# Mutating a Minibinder Against a MerR Family Regulator

The target is a MerR family transcriptional regulator from Pseudomonadota, possibly a single domain of it.

Target sequence: MKIGELAHLSGLTPSRIRFYERIGLLKTVDRRPNGYRTYPQQAVMILGLITTAQRAGFTLDEIRTLLPPDLEHWTMLY

Starting binder sequence: MNQADLLISLLRMRLEAYPDEIEKARDTTKDAIKQYEGFIKKLEATGDDSPENRQLYEGQKQMKSALEGYLKELEEMLQ

A model of the two together, with the target as the first chain:
């Protein structure tokens, strides 16, 4: 999905999503030339988790340390 | 471990480190449930029933259900 749809589904601004990417909390699986990005739908789940942890009082550095290193580890379903 | 189990584990870890924040933990959990209700409603409104959207929908419902169970646990601790 494109960043506009991700922002809508996650309730975040595109600027906030790009901020999470820049600091390494959200990693895109597919990138386009010229900075155009597409996101897996699991990114909605990841953003909901990040924002909930922040509201609970975790710092961004703590969240980065405690969460899986990439989207594939986050998105395995069983 | 799924994302719901991970989220609940993080919330439990926070409360264990800061047990005097139990009222904040309850309020945060209530707000998270409302957030996941919103995610579910937005997904339902898309009308997209692809396998990927169904997985996302089921995942959001699992997140909400886990949060509801944790909220019940917190409310019992506050009684």
């Amino acid at each position: 999905m494109k960043i506009g749809e991700l922002a809508h589904l996650s309730g975040l601004t595109p600027s906030r999503i790009r901020f999470y990417e820049r600091i390494g909390l959200l990693k895109t699986v597919d990138r386009r030339p010229n900075g155009y990005r597409t996101y897996p739908q699991q990114a909605v789940m990841i953003l909901g988790l990040i924002t909930t942890a922040q509201r609970a009082g975790f710092t961004l550095d703590e969240i980065r340390t405690l969460l899986p290193p990439d989207l594939e580890h986050w998105t395995m379903l069983y | 471990m799924n994302q719901a189990d991970l989220l609940i584990s993080l919330l439990r870890m926070r409360l264990e480190a800061y047990p005097d924040e139990i009222e904040k933990a309850r309020d945060t959990t209530k707000d998270a449930i409302k957030q996941y209700e919103g995610f579910i409603k937005k997904l339902e409104a898309t009308g997209d029933d692809s396998p990927e959207n169904r997985q996302l929908y089921e995942g959001q419902k699992q997140m909400k259900s886990a949060l509801e169970g944790y909220l019940k646990e917190l409310e019992e601790m506050l009684q």

All structures and binding effects described here are predicted by computation rather than measured.

## Round 1

The starting binder is the parent until a variant outperforms it. Its methionine 13 is mutated to phenylalanine and its lysine 24 to isoleucine. Met13 grazes target Leu66, while Lys24 grazes target Arg55 and Ala56.

The variant is predicted to perform worse than the parent and is discarded. Phe13 rests against target Phe58, Ile24 makes no lasting contact, and binder Gln35 loses its hydrogen bonds to target Thr51 and Thr52. These shifts do not establish the cause.

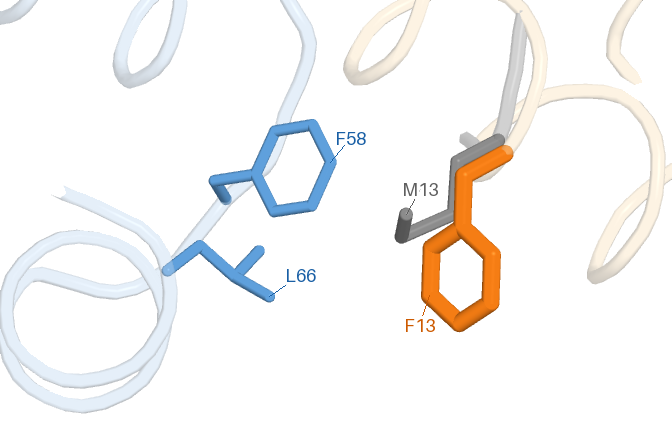
Methionine 13 to phenylalanine, with the old side chain gray, the new one orange, and target Phe58 and Leu66 blue. Dashes in these pictures mark polar contacts in a single prediction; the text goes by what most predictions agree on, which may be fewer bonds.

## Round 2

Binder leucine 11 changes to asparagine and leucine 56 to isoleucine. Leu11 only brushes target Ala56, whereas Leu56 packs against target Gln41, Val44 and Met45.

Predicted target engagement is greatly reduced, and no reliable complex emerges. A polar asparagine may disturb the binder's first helix, or the β-branched isoleucine may fit poorly in its third.

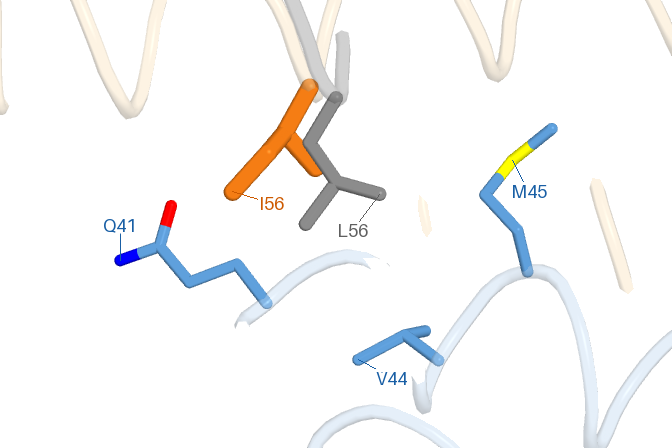
Leucine 56 to isoleucine, overlaid on the parent's pose, with target Gln41, Val44 and Met45.

## Round 3

Binder phenylalanine 39 changes to tyrosine and glycine 59 to tryptophan. Phe39 lies against target Ser10 and Gly48, and Gly59 just reaches target Met45.

The prediction is essentially no change in affinity, so the parent stays. Tyr39 keeps the same partners and Trp59 meets target Gln42, but binder Leu56 and Gln60 leave target Met45. Gains and losses may cancel.

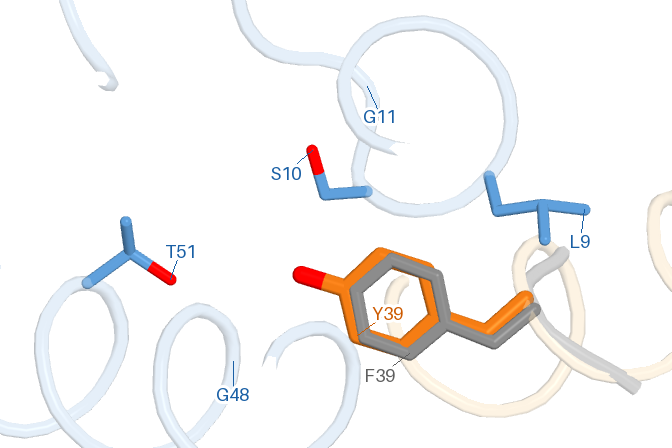
Phenylalanine 39 to tyrosine beside target Ser10 and Gly48.

## Round 4

Binder lysine 24 changes to isoleucine and methionine 63 to alanine. Lys24 sits at the fringe of target Arg55 and Ala56, while Met63 presses on target Met45.

Predicted binding drops sharply, leaving no dependable pose. Alanine probably removes useful hydrophobic packing. Ile24 also appears in the unfavorable variant of round 1, however, and may share responsibility.

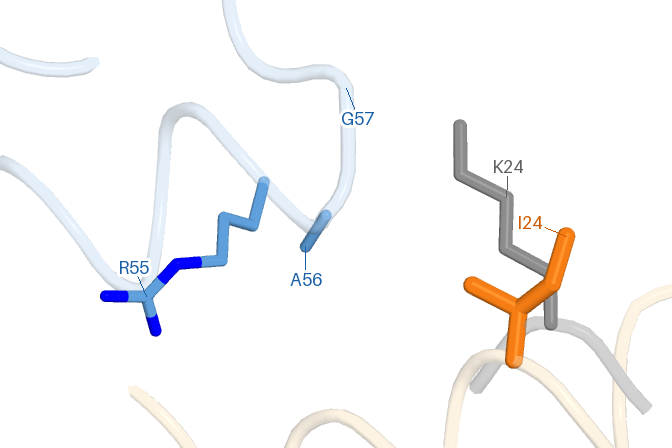
Lysine 24 to isoleucine near target Arg55, Ala56 and Gly57.

## Round 5

Binder arginine 14 changes to valine and glutamine 35 to asparagine. Arg14 hydrogen-bonds to the target backbone at Ala56 and Gly57 and lies along loop residues Gly57 and Phe58. Gln35 hydrogen-bonds to target Thr51 and Thr52.

Relative to the parent, the variant is expected to bind far worse, and its placement is uncertain. Both replacements are shorter, and valine's side chain cannot donate a hydrogen bond, so lost reach and polarity are plausible causes.

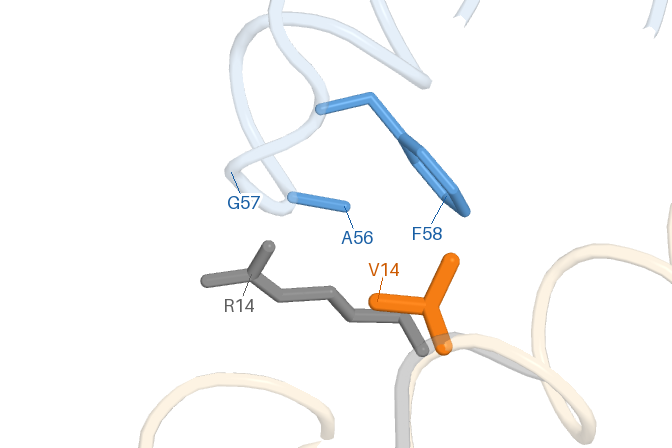
Arginine 14 to valine, overlaid on the parent's pose, with target Ala56, Gly57 and Phe58.

## Round 6

Binder tyrosine 36 changes to histidine and phenylalanine 39 to leucine. Both original rings touch target Gly48. Tyr36 also hydrogen-bonds to the backbone of target Leu49, and Phe39 touches target Ser10.

Computed binding is judged equivalent, and the parent is retained. His36 has no stable partner, Leu39 moves onto target Leu9 and Val44, and binder Gln35 loses its bonds to the target threonines. The hydrogen bonds from positions 35 and 36 therefore seem dispensable.

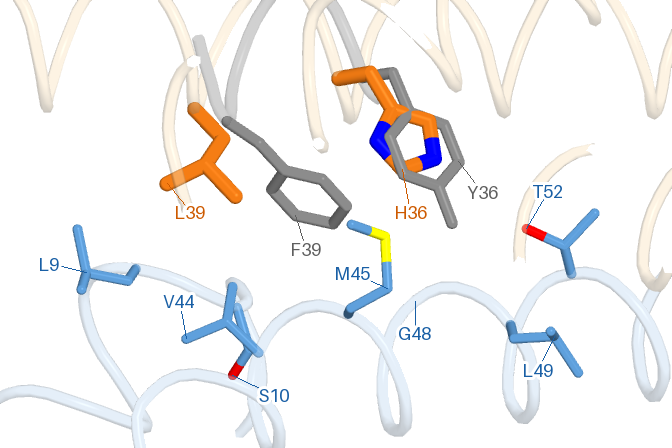
Tyrosine 36 to histidine and phenylalanine 39 to leucine, with target Leu9, Val44, Gly48 and Leu49.

## Round 7

Binder arginine 14 changes to lysine and lysine 42 to arginine. Arg14 bonds to the target backbone at Ala56 and Gly57. Lys42 bonds to it at His8 and packs against target His8 and Leu9.

The variant is predicted to perform on par with the parent and is not kept. Lys14 retains the Gly57 bond and the loop packing, while Arg42 bonds to the backbone of both His8 and Leu9. Long, basic side chains apparently suit both sites.

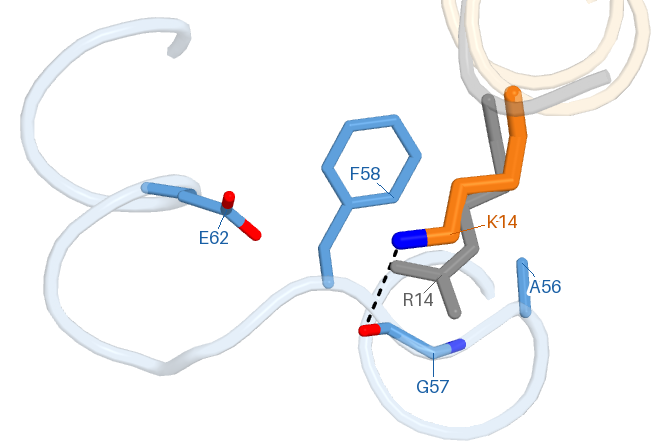
Arginine 14 to lysine near target Ala56, Gly57 and Phe58.

## Round 8

Binder lysine 42, which contacts target His8 and Leu9, changes to tyrosine. Binder methionine 63, which rests on target Met45, changes to phenylalanine.

Modelled engagement is reduced relative to the parent. Tyr42 trades the His8 backbone bond for a hydrogen bond to target Glu5, and Phe63 stays on Met45. Binder Leu6 and Leu43 lose their packing on target Leu49 and Leu9, respectively, suggesting that one or both rigid rings shift the binder.

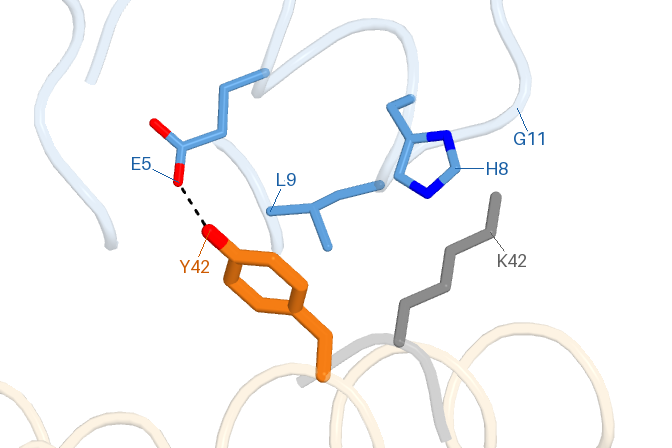
Lysine 42 to tyrosine beside target Glu5, His8 and Leu9.

## Round 9

Binder leucine 11 changes to phenylalanine and glutamine 35 to methionine. Leu11 has marginal contact with target Ala56, and Gln35 bonds to target Thr51 and Thr52.

The prediction is a large loss of affinity, without a credible complex to inspect. Leu11 is also replaced in round 2, which hints that it supports the binder's own fold, although neither round isolates it.

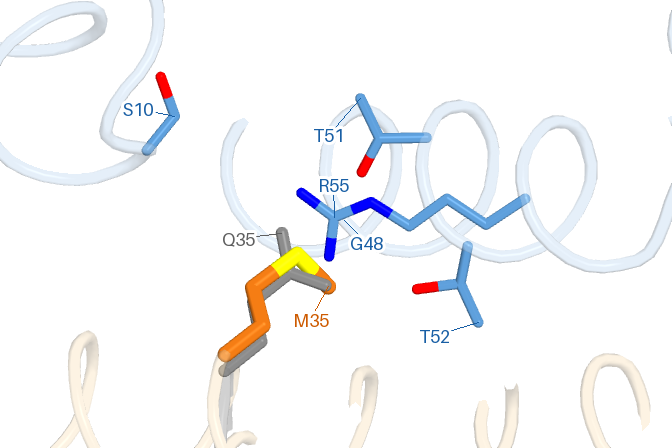
Glutamine 35 to methionine near target Gly48, Thr51 and Thr52.

## Round 10

Binder arginine 14 changes to asparagine and glutamate 52 to leucine. Arg14 holds the target from Ala56 to Phe58, whereas Glu52 scarcely meets target Gln41.

Computed binding falls steeply, and the binder finds no clear position. Asparagine can donate hydrogen bonds but may be too short to reach the loop. A contribution from Leu52 cannot be excluded.

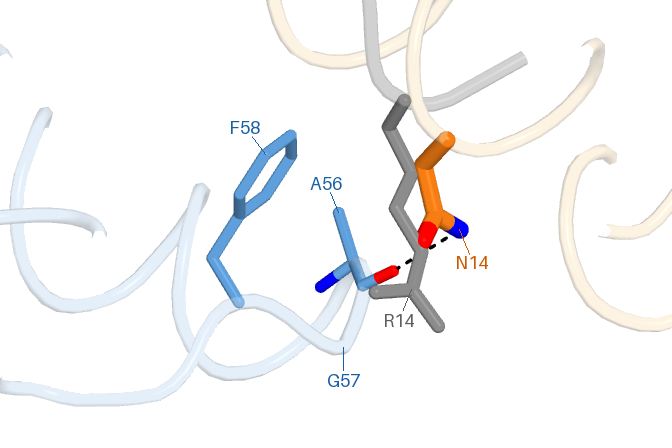
Arginine 14 to asparagine with target Ala56, Gly57 and Phe58.

## Round 11

Binder phenylalanine 39 changes to glutamine and glutamine 55 to asparagine. Phe39 covers target Ser10 and Gly48, while Gln55 has no persistent target contact.

The variant is expected to bind about as well as the parent, which remains in place. Gln39 skims target Leu9, Ser10 and Val44, and Asn55 brushes target Tyr78. As in round 6, binder Gln35 and Tyr36 positions lose their hydrogen bonds, and a ring at position 39 appears optional.

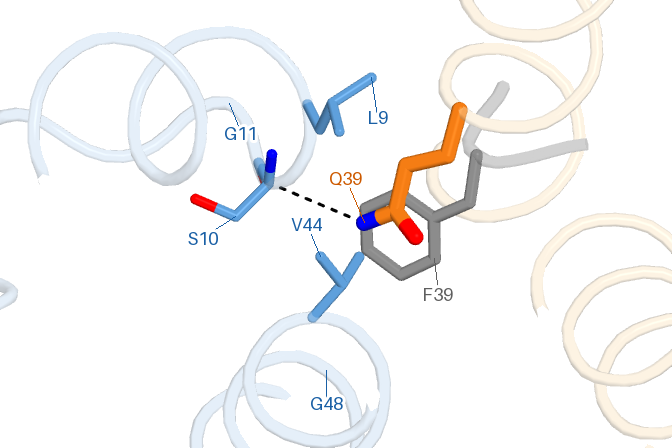
Phenylalanine 39 to glutamine near target Leu9, Ser10 and Val44.

## Round 12

Binder arginine 14 changes to valine and phenylalanine 39 to tyrosine. Arg14 engages target Ala56 to Phe58, and Phe39 meets target Ser10 and Gly48.

Modelled binding is judged far worse, with no trustworthy pose. Because Tyr39 is tolerated in round 3, the likelier cause is Val14, whose side chain cannot bond to the target backbone.

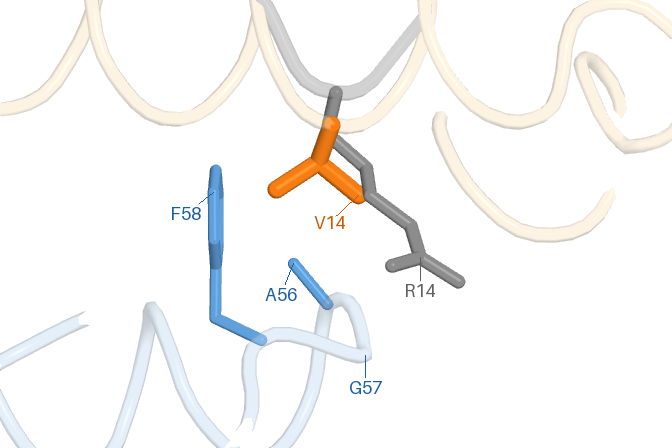
Arginine 14 to valine, superimposed on the parent's pose, beside target Ala56, Gly57 and Phe58.

## Round 13

Binder leucine 6 changes to asparagine and leucine 7 to alanine. Both leucines project from the first helix onto target Leu49, and Leu7 also meets target Thr52.

The variant is predicted to perform far worse than the parent and cannot be placed reliably. Making one leucine polar and truncating the other probably strips the hydrophobic cover from Leu49.

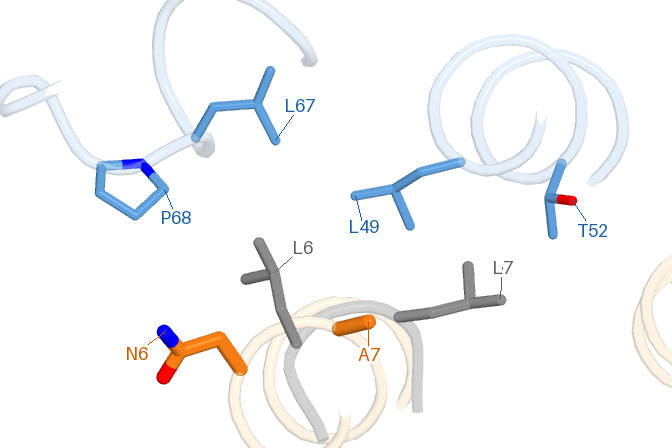
Leucine 6 to asparagine and leucine 7 to alanine, with target Leu49, Thr52 and Leu67.

## Round 14

Binder leucine 10 changes to methionine and glutamine 60 to tryptophan. Leu10 nestles against target Phe58 and Leu66, and Gln60 against target Met45.

Predicted engagement is comparable, so neither mutation is kept. Met10 adds target Leu49 to its partners and Trp60 adds target Val44, while binder Lys42 and Leu43 lose some packing. Flexible, nonpolar methionine seems an adequate substitute for leucine, but extra contacts need not bring a net gain.

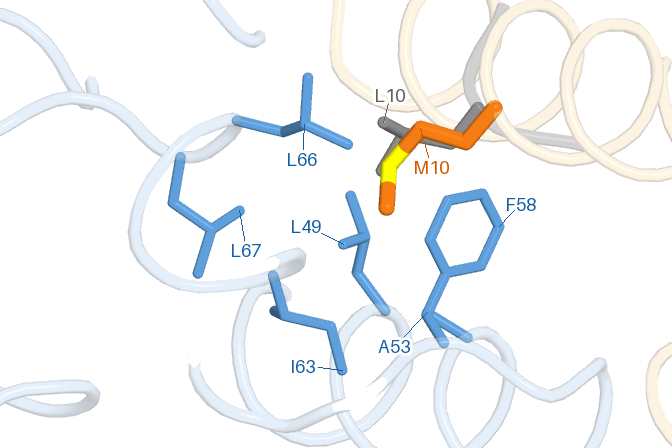
Leucine 10 to methionine among target Leu49, Phe58 and Leu66.

## Round 15

Binder leucines 7 and 43 both change to phenylalanine. Leu7 sits against target Leu49 and Thr52, and Leu43 against target Leu9.

A large loss of affinity is predicted, and the complex is poorly defined. Both sites remain hydrophobic, so the likely problem is shape: at least one may lack room for a ring.

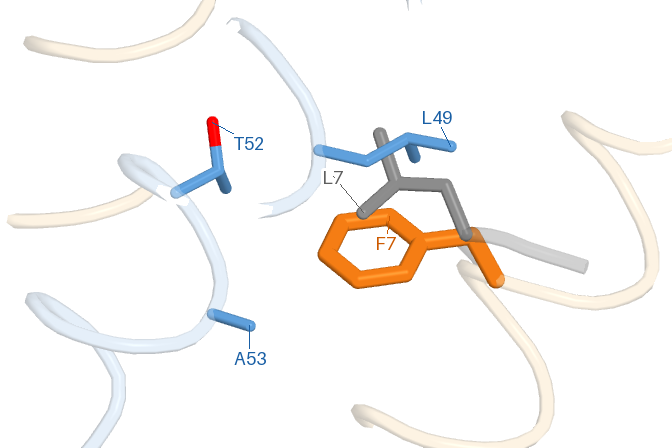
Leucine 7 to phenylalanine near target Leu49, Thr52 and Ala53.

## Round 16

Binder leucine 7 changes to lysine and alanine 32 to arginine. Leu7 packs against target Leu49 and Thr52, and Ala32 lightly touches the same threonine.

Expected binding drops severely, with no convincing pose. Two long, charged side chains would be costly to bury on this largely nonpolar surface, and either could be responsible.

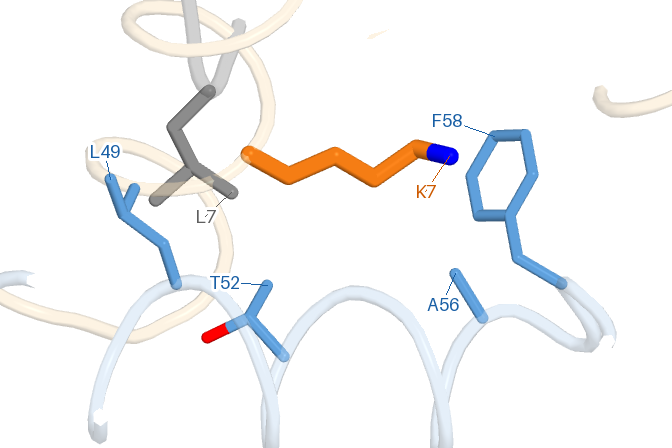
Leucine 7 to lysine near target Leu49, Thr52 and Phe58.

## Round 17

Binder arginine 14 changes to histidine and lysine 42 to tyrosine. Both original residues hydrogen-bond to the target backbone, Arg14 at Ala56 and Gly57, and Lys42 at His8.

The variant is expected to bind far worse than the parent, and its contacts cannot be assigned with confidence. Replacing flexible donors with rings may loosen both backbone attachments at once.

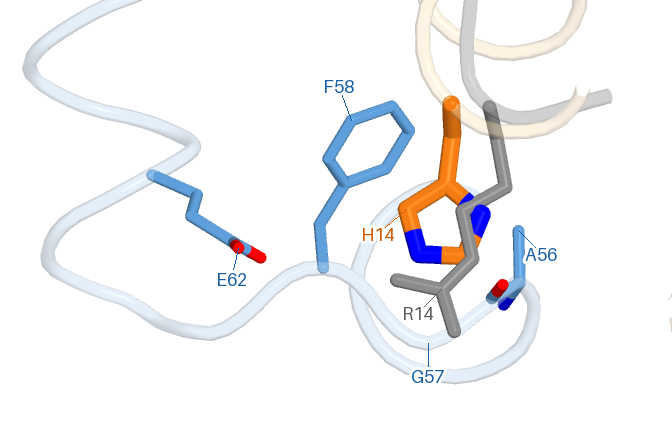
Arginine 14 to histidine beside target Ala56, Gly57 and Phe58.

## Round 18

Binder glutamine 35 changes to methionine and asparagine 53 to arginine. Gln35 hydrogen-bonds to target Thr51 and Thr52, and Asn53 to target Gln41.

Computed binding is judged better, and this variant becomes the parent. Met35 packs against target Gly48 and Thr51, while binder Phe39 leaves Gly48. Arg53 keeps the Gln41 bond and adds a salt bridge to target Glu5. The charge pair, the nonpolar packing or both may explain the gain. Since Met35 is acceptable here, Phe11 becomes the likelier cause of the loss in round 9.

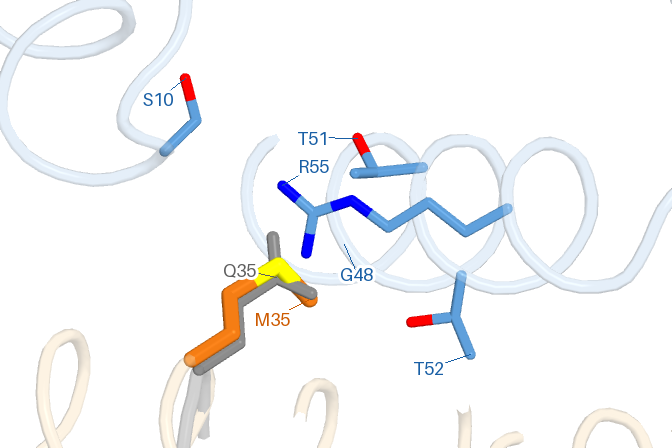
Glutamine 35 to methionine beside target Gly48, Thr51 and Thr52.

## Round 19

In the new parent, phenylalanine 39 changes to histidine and lysine 42 to arginine. Phe39 rests on target Ser10, while Lys42 touches target His8 and Leu9 and bonds to the His8 backbone.

The variant is predicted to perform better than the parent, and both mutations are kept. His39 hydrogen-bonds to the backbone of target Ser10 and packs against target Ser10 and Val44. Arg42 bonds to the backbone of both His8 and Leu9. Elsewhere, binder Asp31 gains a salt bridge to target Arg55 and binder Gln3 a bond to the backbone of target Trp74, although binder Leu56 and Gln60 leave target Met45.

Bonding to consecutive backbone groups plausibly drives the improvement. Arg42 brings no net gain alongside Lys14 in round 7, so neither mutation can be credited alone.

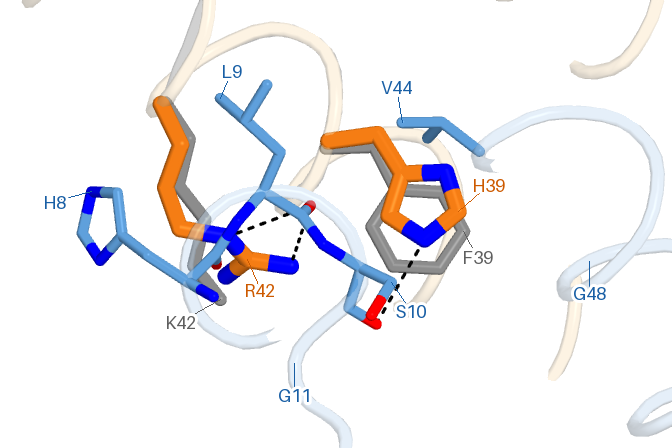
Phenylalanine 39 to histidine and lysine 42 to arginine, with target His8, Leu9, Ser10 and Val44.

## The final design

The best design is the round 19 variant, which carries glutamine 35 to methionine, phenylalanine 39 to histidine, lysine 42 to arginine and asparagine 53 to arginine. It is predicted to bind far better than the starting binder, and its interface is modelled with confidence.

Final binder sequence: MNQADLLISLLRMRLEAYPDEIEKARDTTKDAIKMYEGHIKRLEATGDDSPERRQLYEGQKQMKSALEGYLKELEEMLQ

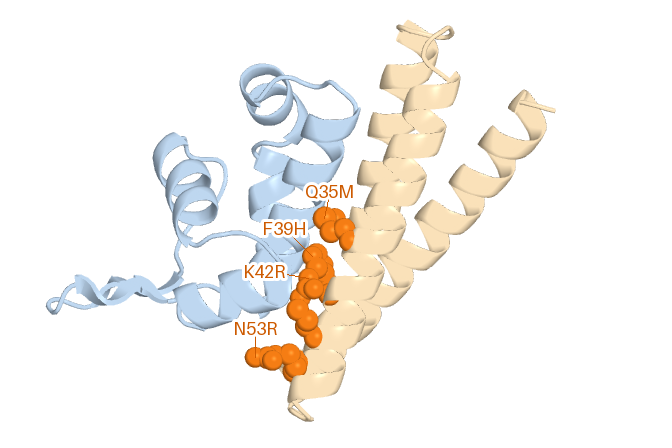
The final complex, with the target pale blue, the binder pale orange and the mutated side chains as orange spheres.

## What this target wants from a binder

The predictions favor a nonpolar center built from medium-sized side chains. Binder Leu6, Leu7 and Leu10 cover a target surface that includes Leu49, Thr52, Phe58, Leu66 and Leu67. Binder Met35, Leu43, Leu56 and Met63 extend the packing to target Gly48, Leu9, Val44 and Met45, respectively.

Around this center, they favor donors that reach the target backbone: arginine or lysine at binder position 14 for the Gly57 loop, and histidine at 39 together with arginine at 42 for target His8 to Ser10. Binder Arg53 and Asp31 complement the charges of target Glu5 and Arg55. Position 39 accepts varied side chains, and tryptophan at 59 or 60 shows no evident benefit.

Because every mutation is tested in a pair, the cautions are inferences. The predictions argue most consistently against shorter side chains at binder position 14 and against small, aromatic or charged replacements for Leu7. They also disfavor variants that replace Leu11 or Met63, or that place isoleucine at 24 or tyrosine at 42.